Side-chain substitutions in a minibinder against an HK97 family prohead protease

The starting design was a helical minibinder of 74 residues, set against an HK97 family phage prohead protease from Pseudomonadota, possibly a single domain of that protein. All the complexes described here were modelled, and every binding outcome is a prediction drawn from them rather than a measurement.

Target sequence: MEGEEKTHYRKAFNSPYLSSADIVGPTVLTISRVGLQSDATNKTKDSFNTAYFEEQELRKGERLKPMILNAHNSKVMKDLTGSHFLEDWSNVRVTIYVDPNVRFGRETVEGLRISPQPPAESKATITPEKGQMWTNAKNAYLRDGDFEAVLKRAHISEENQALIVKECGSV

Starting binder: SSEEELSEEEIRRLRRILMYEVGNDAGQLVRILYRSDDKEFRSALKAAYEEAKSPDDLLDRLYRLIRQALRRRQ

Computed backbone of the complex, before any changes:
């Protein structure tokens, strides 16, 4: 395996941005925010929608670079979030994959795509503002004395677990 | 120098078009090839920019000359 690996010809490009050469297969990542950022090469005054990720590494030893969102991927983000505003494109789990058929004039090339379908196993995050989910988590805690059942189907931070314990009270 | 090559502004514009319409890979590829010693690429790029009749025609021309430049590097 190691001795016969092929190297993508664009891998030698020292780009500050995520490219199709970096992605092997469909990859679930969390976009922490999207901003209108100046070109990182410092050679233009143009700005691009740039997605930053929560994850620090793409794989062990390889830094995860931000992703420039082209027109197509920006529309996908609008559809996934239901908002036209970049400030609303935060903390979004997405699947990123390589599409071999991105249009380049009349031809096709490889390009990064954000899947229009949310990741299949996205767990909801339970926070105090989640009303019904918060109440359901409290009821599960009162029933079980722990968060095992809740954690199977959702994410709840240790801080919020402690808050539920406090709200349920030990009288 | 001047009339035989695109200005810095024109290169930035071409890179922006490719990054927006296609993606980062295409934009970076043009920058890399333009900064190489490939005089055929630079000359072809200027011709494509000046002669293209529409945005889609420009993209078709850019695709072909990028592919040709990559083949020369092998």
């Amino acid at each position: 395996m190691e001795g016969e690996e092929k190297t993508h010809y664009r891998k030698a490009f020292n780009s500050p941005y995520l490219s199709s050469a970096d992605i092997v297969g469909p990859t679930v990542l969390t976009i922490s925010r999207v901003g209108l950022q100046s070109d990182a090469t410092n050679k233009t005054k143009d700005s691009f929608n740039t997605a930053y990720f929560e994850e620090q590494e793409l794989r062990k030893g390889e830094r995860l670079k931000p992703m420039i969102l082209n027109a197509h991927n920006s529309k996908v983000m609008k559809d996934l979030t239901g908002s036209h505003f970049l400030e609303d494109w935060s903390n979004v789990r997405v699947t990123i994959y390589v599409d071999p058929n991105v249009r380049f004039g009349r031809e096709t090339v490889e390009g990064l795509r954000i899947s229009p379908q949310p990741p299949a196993e996205s767990k909801a995050t339970i926070t105090p503002e989640k009303g019904q989910m918060w109440t359901n988590a409290k009821n599960a805690y009162l029933r079980d004395g722990d968060f095992e059942a809740v954690l199977k189907r959702a994410h709840i931070s240790e801080e919020n677990q402690a808050l539920i314990v406090k709200e349920c009270g030990s009288v | 120098s001047s009339e035989e090559e695109l200005s810095e502004e024109e290169i930035r514009r071409l890179r922006r078009i490719l990054m927006y319409e296609v993606g980062n890979d295409a934009g970076q590829l043009v920058r890399i090839l333009y900064r190489s010693d490939d005089k055929e690429f630079r000359s072809a790029l200027k011709a494509a920019y000046e002669e293209a009749k529409s945005p889609d025609d420009l993209l078709d021309r850019l695709y072909r000359l990028i592919r040709q430049a990559l083949r020369r590097r092998q």

The binder met the target with helices 1, 2 and 4. From helix 1, Arg15 and Arg16 formed salt bridges with target Asp39 and Asp46, Met19 lay against target Phe48 and Ile68, and the backbones of Tyr20 and Val22 hydrogen-bonded to target Ala71 and Asn70. From helix 2, Asp25 engaged target Arg10 and Ser20, while Leu29 and Ile32 covered target Phe13. The target's Phe104, on a strand, was surrounded by binder Leu18, Val22, Leu59, Leu62, Tyr63 and Ile66, and nearby the binder's Asp60 paired with target Arg106. This design was the first parent, meaning the best design so far, on which each candidate was built and against which it was judged.

Candidate 1. The substitution Arg16→Gln was made in helix 1, and the predicted outcome was essentially no change in binding. The arginine's salt bridge to target Asp46 disappeared, and the glutamine rested against target Phe48 instead. Either that ion pair was worth little or the new packing made up for it. The parent was kept.

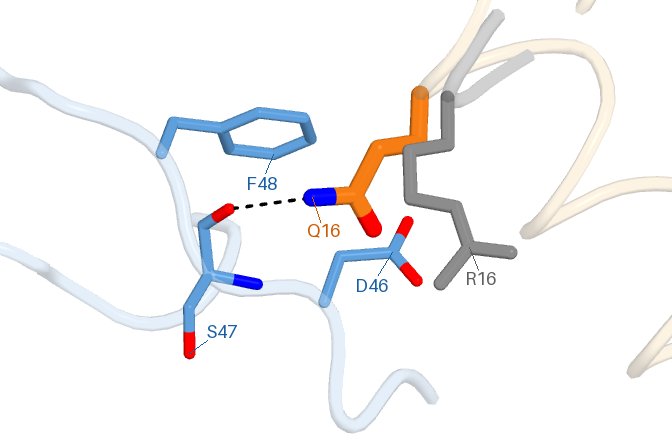
Arg16→Gln beside target Asp46, Ser47 and Phe48, with the old side chain in gray, the new one in orange and target residues in blue. In every panel, a dashed line is a polar contact in that particular model; the text goes by what most predictions agree on, which may be fewer bonds.

Candidate 2. Carrying Arg15→His, the binder was predicted to bind worse than the parent. This helix 1 arginine had paired with target Asp39. Histidine is shorter and mostly uncharged at neutral pH, so it probably could not maintain the bridge, although the model was too uncertain to show where it went. Arg15 stayed.

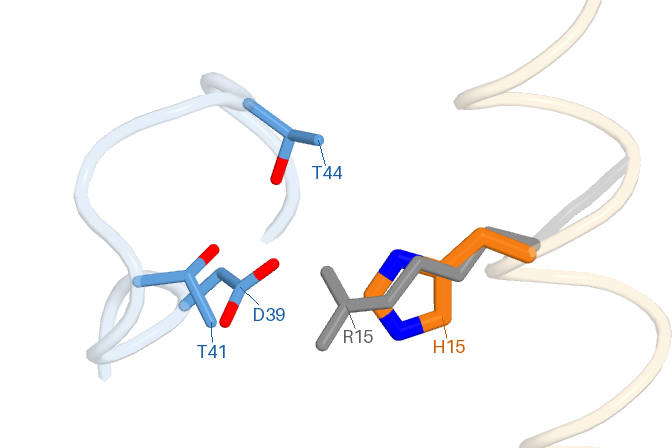
Arg15→His, laid onto the parent's pose, with target Asp39, Thr41 and Thr44.

Candidate 3. In terms of predicted binding, Val22→Asp/Asp60→Ser/Tyr63→Asn was a step backward. In the parent, Val22 and Tyr63 both leaned on target Phe104, the tyrosine also reached target Glu107 and Val109, and Asp60 held target Arg106. The candidate had no reliable docked arrangement and was dropped. Making the surroundings of Phe104 more polar and removing a salt bridge could each have hurt, but their shares cannot be separated.

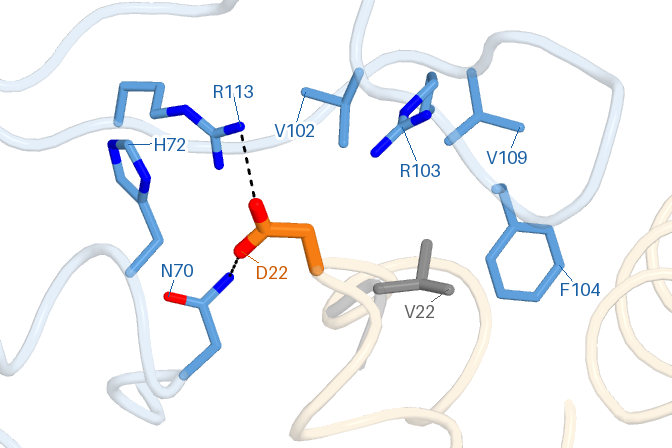
Val22→Asp with surrounding target residues, including Asn70, Arg103, Phe104 and Val109.

Candidate 4. Owing to Glu21→Lys/Leu62→Lys/Tyr63→Arg, the modelled complex weakened greatly. Glu21 in helix 1 had only grazed target Arg103, whereas Leu62 and Tyr63 in helix 4 enclosed target Phe104. No dependable pose emerged, and the parent stood. A likely reading is that positive charges suit neither an aromatic ring's greasy pocket nor a stretch of target already bearing Arg103 and Arg106.

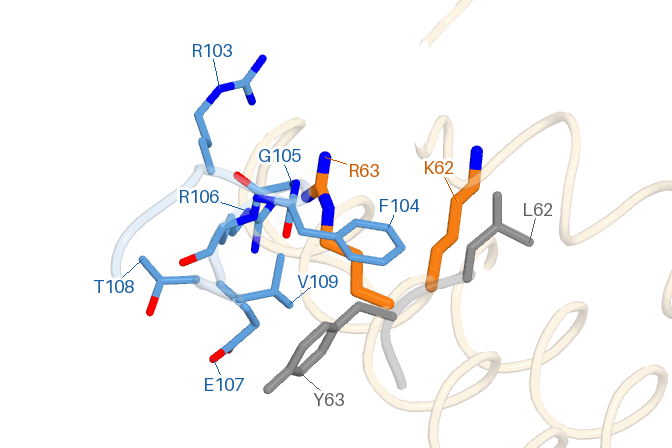
Tyr63→Arg and Leu62→Lys, laid onto the parent's pose, beside target Arg103 through Val109.

Candidate 5. As a result of Gln28→Arg, predicted affinity fell sharply. The glutamine, in helix 2, had made only glancing contact with target Ser15, Pro16, Tyr17 and Thr41, which hardly explains so large a loss. A longer, charged side chain may not fit against that loop, but the candidate could not be placed well enough to tell. It was discarded.

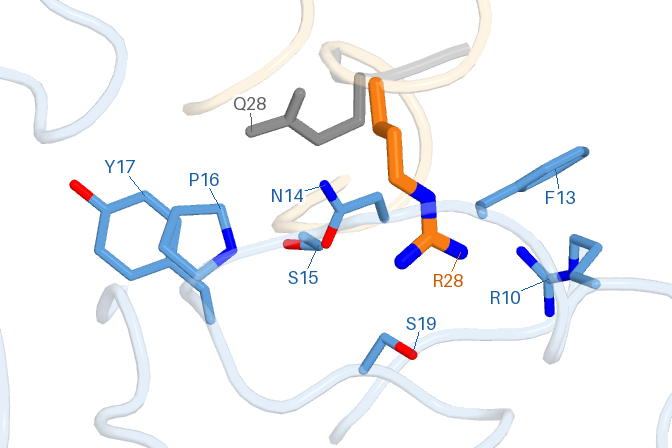
Gln28→Arg near target Arg10, Phe13, Ser15, Pro16 and Tyr17.

Candidate 6. With Arg15→Ala/Gly23→Asp/Leu29→Arg, the binder appeared in the model to hold the target far less tightly. Arg15 had bridged to target Asp39, the loop residue Gly23 had brushed target Asn70, and Leu29 had rested on target Phe13. Alanine cannot form the bridge, and arginine is a poor replacement for leucine in nonpolar packing. With the docking unresolved, no single substitution could be blamed, and none was kept.

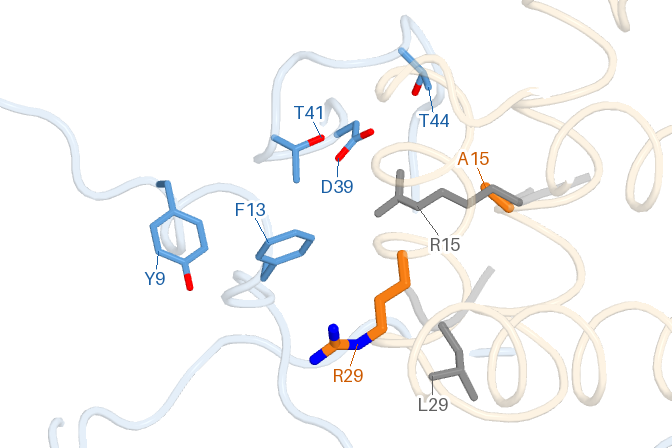
Leu29→Arg and Arg15→Ala with target Tyr9, Phe13, Asp39, Thr41 and Thr44.

Candidate 7. Helix 4 received Leu59→Phe/Leu62→Asp/Leu70→Val, and the outcome was a steep decline in predicted binding. Leu59 and Leu62 had contacted target Phe104, and Leu70 target Tyr9. A carboxylate in the hydrophobic cluster is the natural suspect, though the bulkier phenylalanine and shorter valine may have contributed. The model settled on no trustworthy pose, and the parent remained.

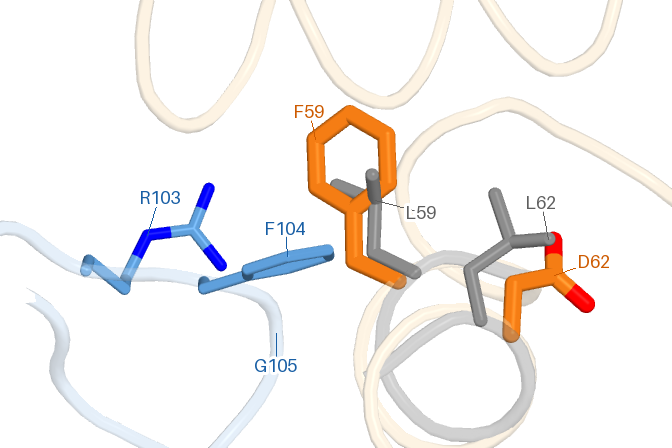
Leu59→Phe and Leu62→Asp, laid onto the parent's pose, beside target Arg103, Phe104 and Gly105.

Candidate 8. Carrying Val22→Gln, the binder was expected to bind far worse than the parent. At the end of helix 1, the valine had put its side chain on target Phe104 and its backbone on target Asn70. Glutamine could in principle keep the backbone hydrogen bond, yet the complex lost its defined arrangement. Consistent with candidate 3, this suggested a need for a compact, nonpolar side chain, and valine stayed.

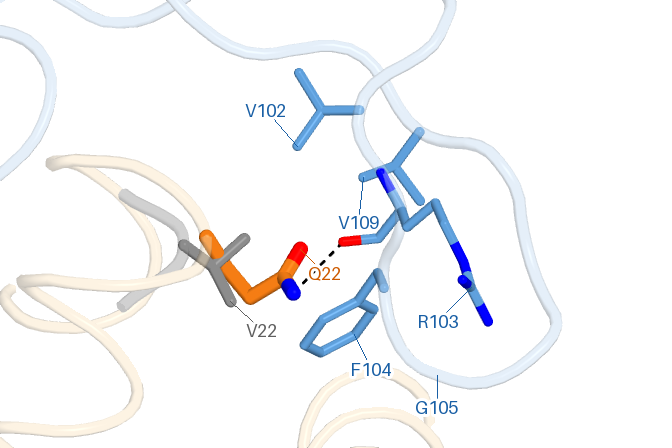
Val22→Gln with target Val102, Arg103, Phe104, Gly105 and Val109.

Candidate 9. For computed binding, Ile32→Leu was a long step back from the parent. The helix 2 isoleucine had sat against target Phe13, and leucine offers the same size and hydrophobicity with different branching. Shape may therefore matter here, but without a credible pose the contacts leave the size of the loss unexplained. Ile32 was retained.

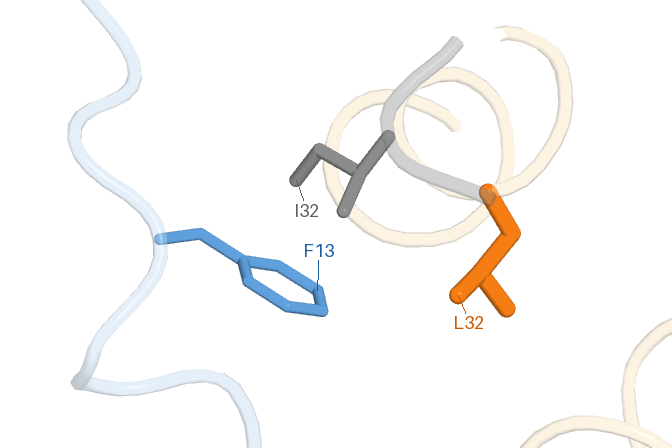
Ile32→Leu, laid onto the parent's pose, next to target Phe13.

Candidate 10. Owing to Ile11→Phe, the modelled complex strengthened greatly. Neither side chain at this helix 1 position touched the target consistently, and the contact gained lay elsewhere, a hydrogen bond from binder Arg35 to target Asn42. The ring may have adjusted how the binder's helices packed together, but the contacts do not establish a cause. This candidate became the parent.

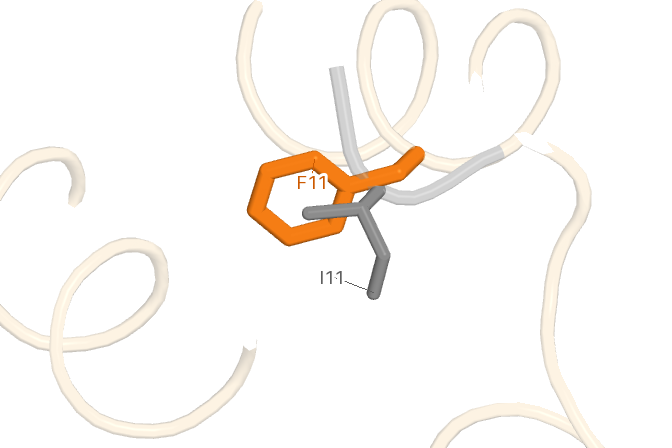
Ile11→Phe, with no target residue close enough to be drawn.

Candidate 11. As a result of Arg12→Tyr/Arg31→Leu, predicted affinity increased. In helix 1, Tyr12 kept the arginine's contact with target Thr44 and added target Asn42. In helix 2, Leu31 only skimmed target Thr41, where the arginine had packed, and binder Arg35 lost its hydrogen bond to Asn42. Broader packing or less positive charge near target Lys43 might account for the gain. Both substitutions were carried forward.

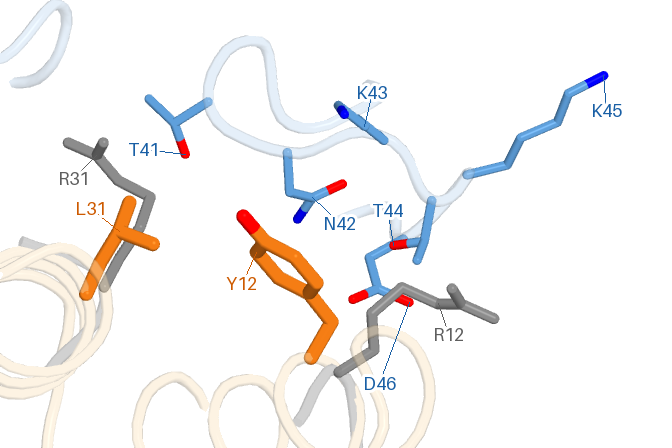
Arg12→Tyr and Arg31→Leu along the target stretch from Thr41 to Asp46.

Candidate 12. With Glu21→Gln/Leu59→Thr, the binder appeared to grip the target much less tightly in the prediction. Gln21 remained at the fringe of target Arg103, and Thr59 still touched target Phe104. Binder Leu62, however, lost that ring as Ala26 gained it, and binder Asn24 picked up target Ser15 and Tyr17. A smaller, more polar residue may have loosened the pocket, though the charge lost at position 21 could also matter. The parent was unchanged.

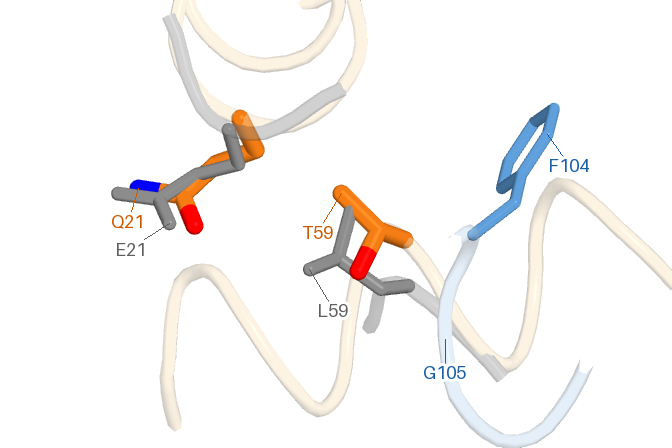
Leu59→Thr and Glu21→Gln with target Phe104 and Gly105.

Candidate 13. Asp60→Glu/Leu62→Tyr was introduced into helix 4, and the predicted outcome was a large decline. Glu60 preserved the salt bridge and the hydrogen bond to the backbone of target Arg106, and Tyr62 still met target Phe104. The contacts thus offered no explanation, although the longer acid or the larger ring may have strained the fit. Neither was adopted.

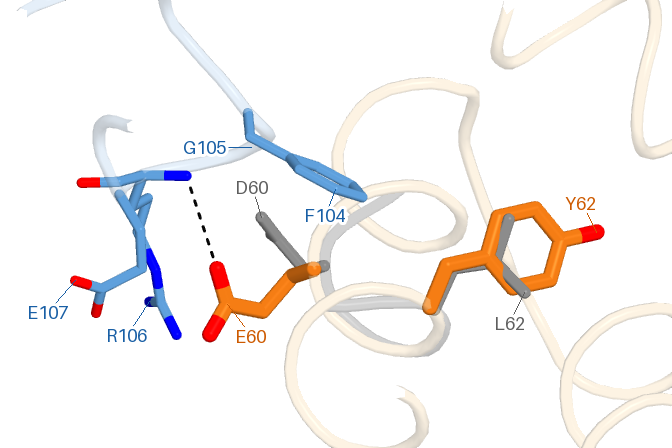
Asp60→Glu and Leu62→Tyr beside target Phe104, Gly105, Arg106 and Glu107.

Candidate 14. Carrying Met19→Phe, the binder was computed to bind far worse than the parent. The ring met the same target residues as the helix 1 methionine, Phe48 and Ile68. Binder Asn24, Asp25 and Gln28 even gained contacts, with target Ile68, Ser20 and Ser15 respectively. Those additions cannot explain a loss; perhaps a rigid ring fitted less comfortably than the flexible thioether. Met19 stayed.

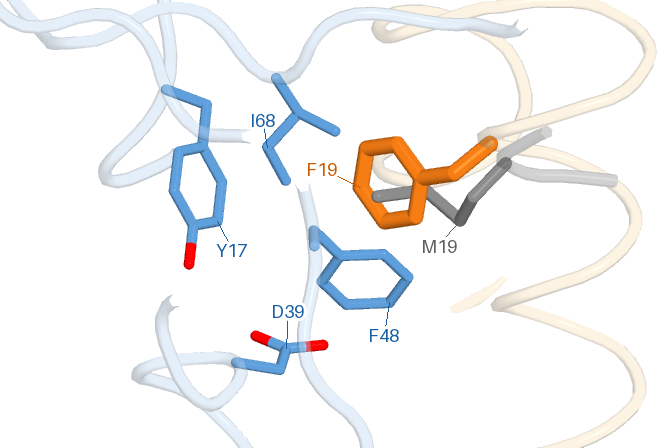
Met19→Phe among target Tyr17, Asp39, Phe48 and Ile68.

Candidate 15. In terms of predicted binding, Asp56→Glu was neither a gain nor a loss. The helix 4 aspartate had no persistent target contact, and the longer glutamate only just reached target Arg103 and Arg106. Such a fleeting approach between opposite charges apparently added little, and the parent was kept.

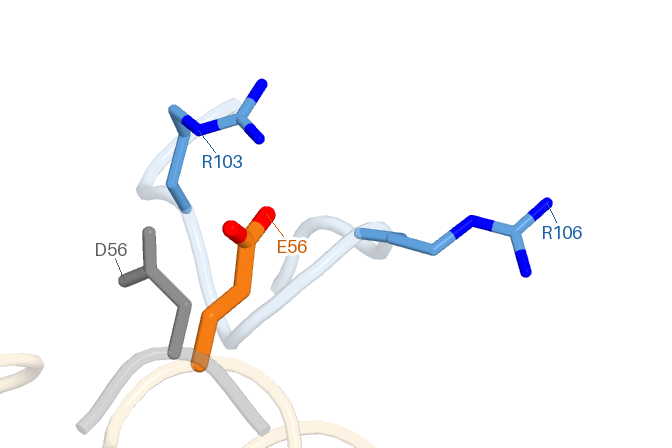
Asp56→Glu near target Arg103 and Arg106.

Candidate 16. Owing to Tyr12→Ser/Tyr20→Trp/Arg35→Asp, the modelled complex strengthened. Ser12 let go of target Asn42 but kept Thr44. Trp20 preserved the backbone hydrogen bond to target Ala71 and exchanged the tyrosine's contact with target Phe48 for packing on Asn70, Ala71 and Ser74. Asp35 formed a salt bridge with target Lys43, where the arginine had merely brushed Thr41. Binder Phe11 and Arg15 also settled onto target Thr44 and Met19 onto target Tyr17, while Arg15 lost a hydrogen bond to target Thr41. The broader ring and the complementary charge are both plausible contributors, but neither was tested alone. All three substitutions were kept.

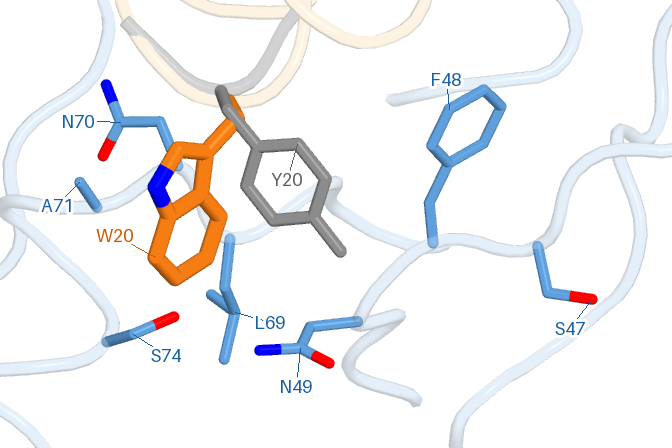
Tyr20→Trp with nearby target residues, including Phe48, Asn70, Ala71 and Ser74.

Candidate 16 was the best design overall, differing from the start by Ile11→Phe/Arg12→Ser/Tyr20→Trp/Arg31→Leu/Arg35→Asp. Its interface was modelled with confidence, and it was predicted to bind far better than the starting design.

Final binder: SSEEELSEEEFSRLRRILMWEVGNDAGQLVLILYDSDDKEFRSALKAAYEEAKSPDDLLDRLYRLIRQALRRRQ

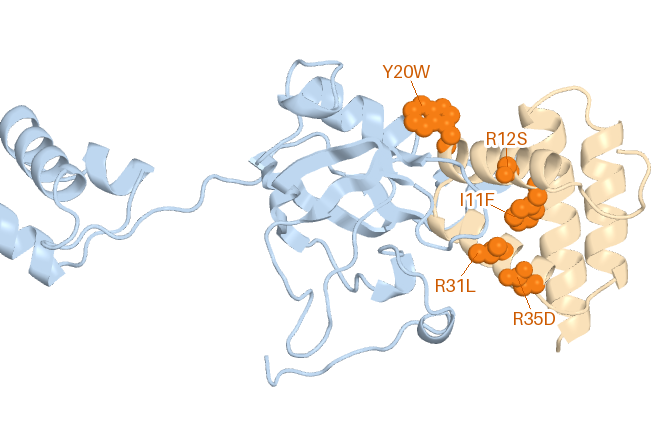
The whole final complex, with the target in pale blue, the binder in pale orange and the side chains that differ from the start as orange spheres.

For this target, the predictions favored a closely fitted nonpolar pocket around its Phe104, built from binder Leu18, Val22, Ala26, Leu59, Leu62, Tyr63 and Ile66. They also favored a flexible Met19 against target Phe48 and Ile68, and Leu29 and Ile32 over target Phe13. Around these patches, the best model paired binder Arg15, Asp25, Asp35 and Asp60 with target Asp39, Arg10, Lys43 and Arg106, respectively. Phenylalanine at binder position 11 was favored on its own, whereas Trp20, Leu31 and Asp35 were supported only in combinations, and positions 12, 16 and 56 tolerated change. The predictions argued against polar or charged residues in the Phe104 pocket, histidine at binder position 15 and arginine at 28. They also warned against assuming that hydrophobic residues are interchangeable, since both Met19→Phe and Ile32→Leu were computed to cost a great deal.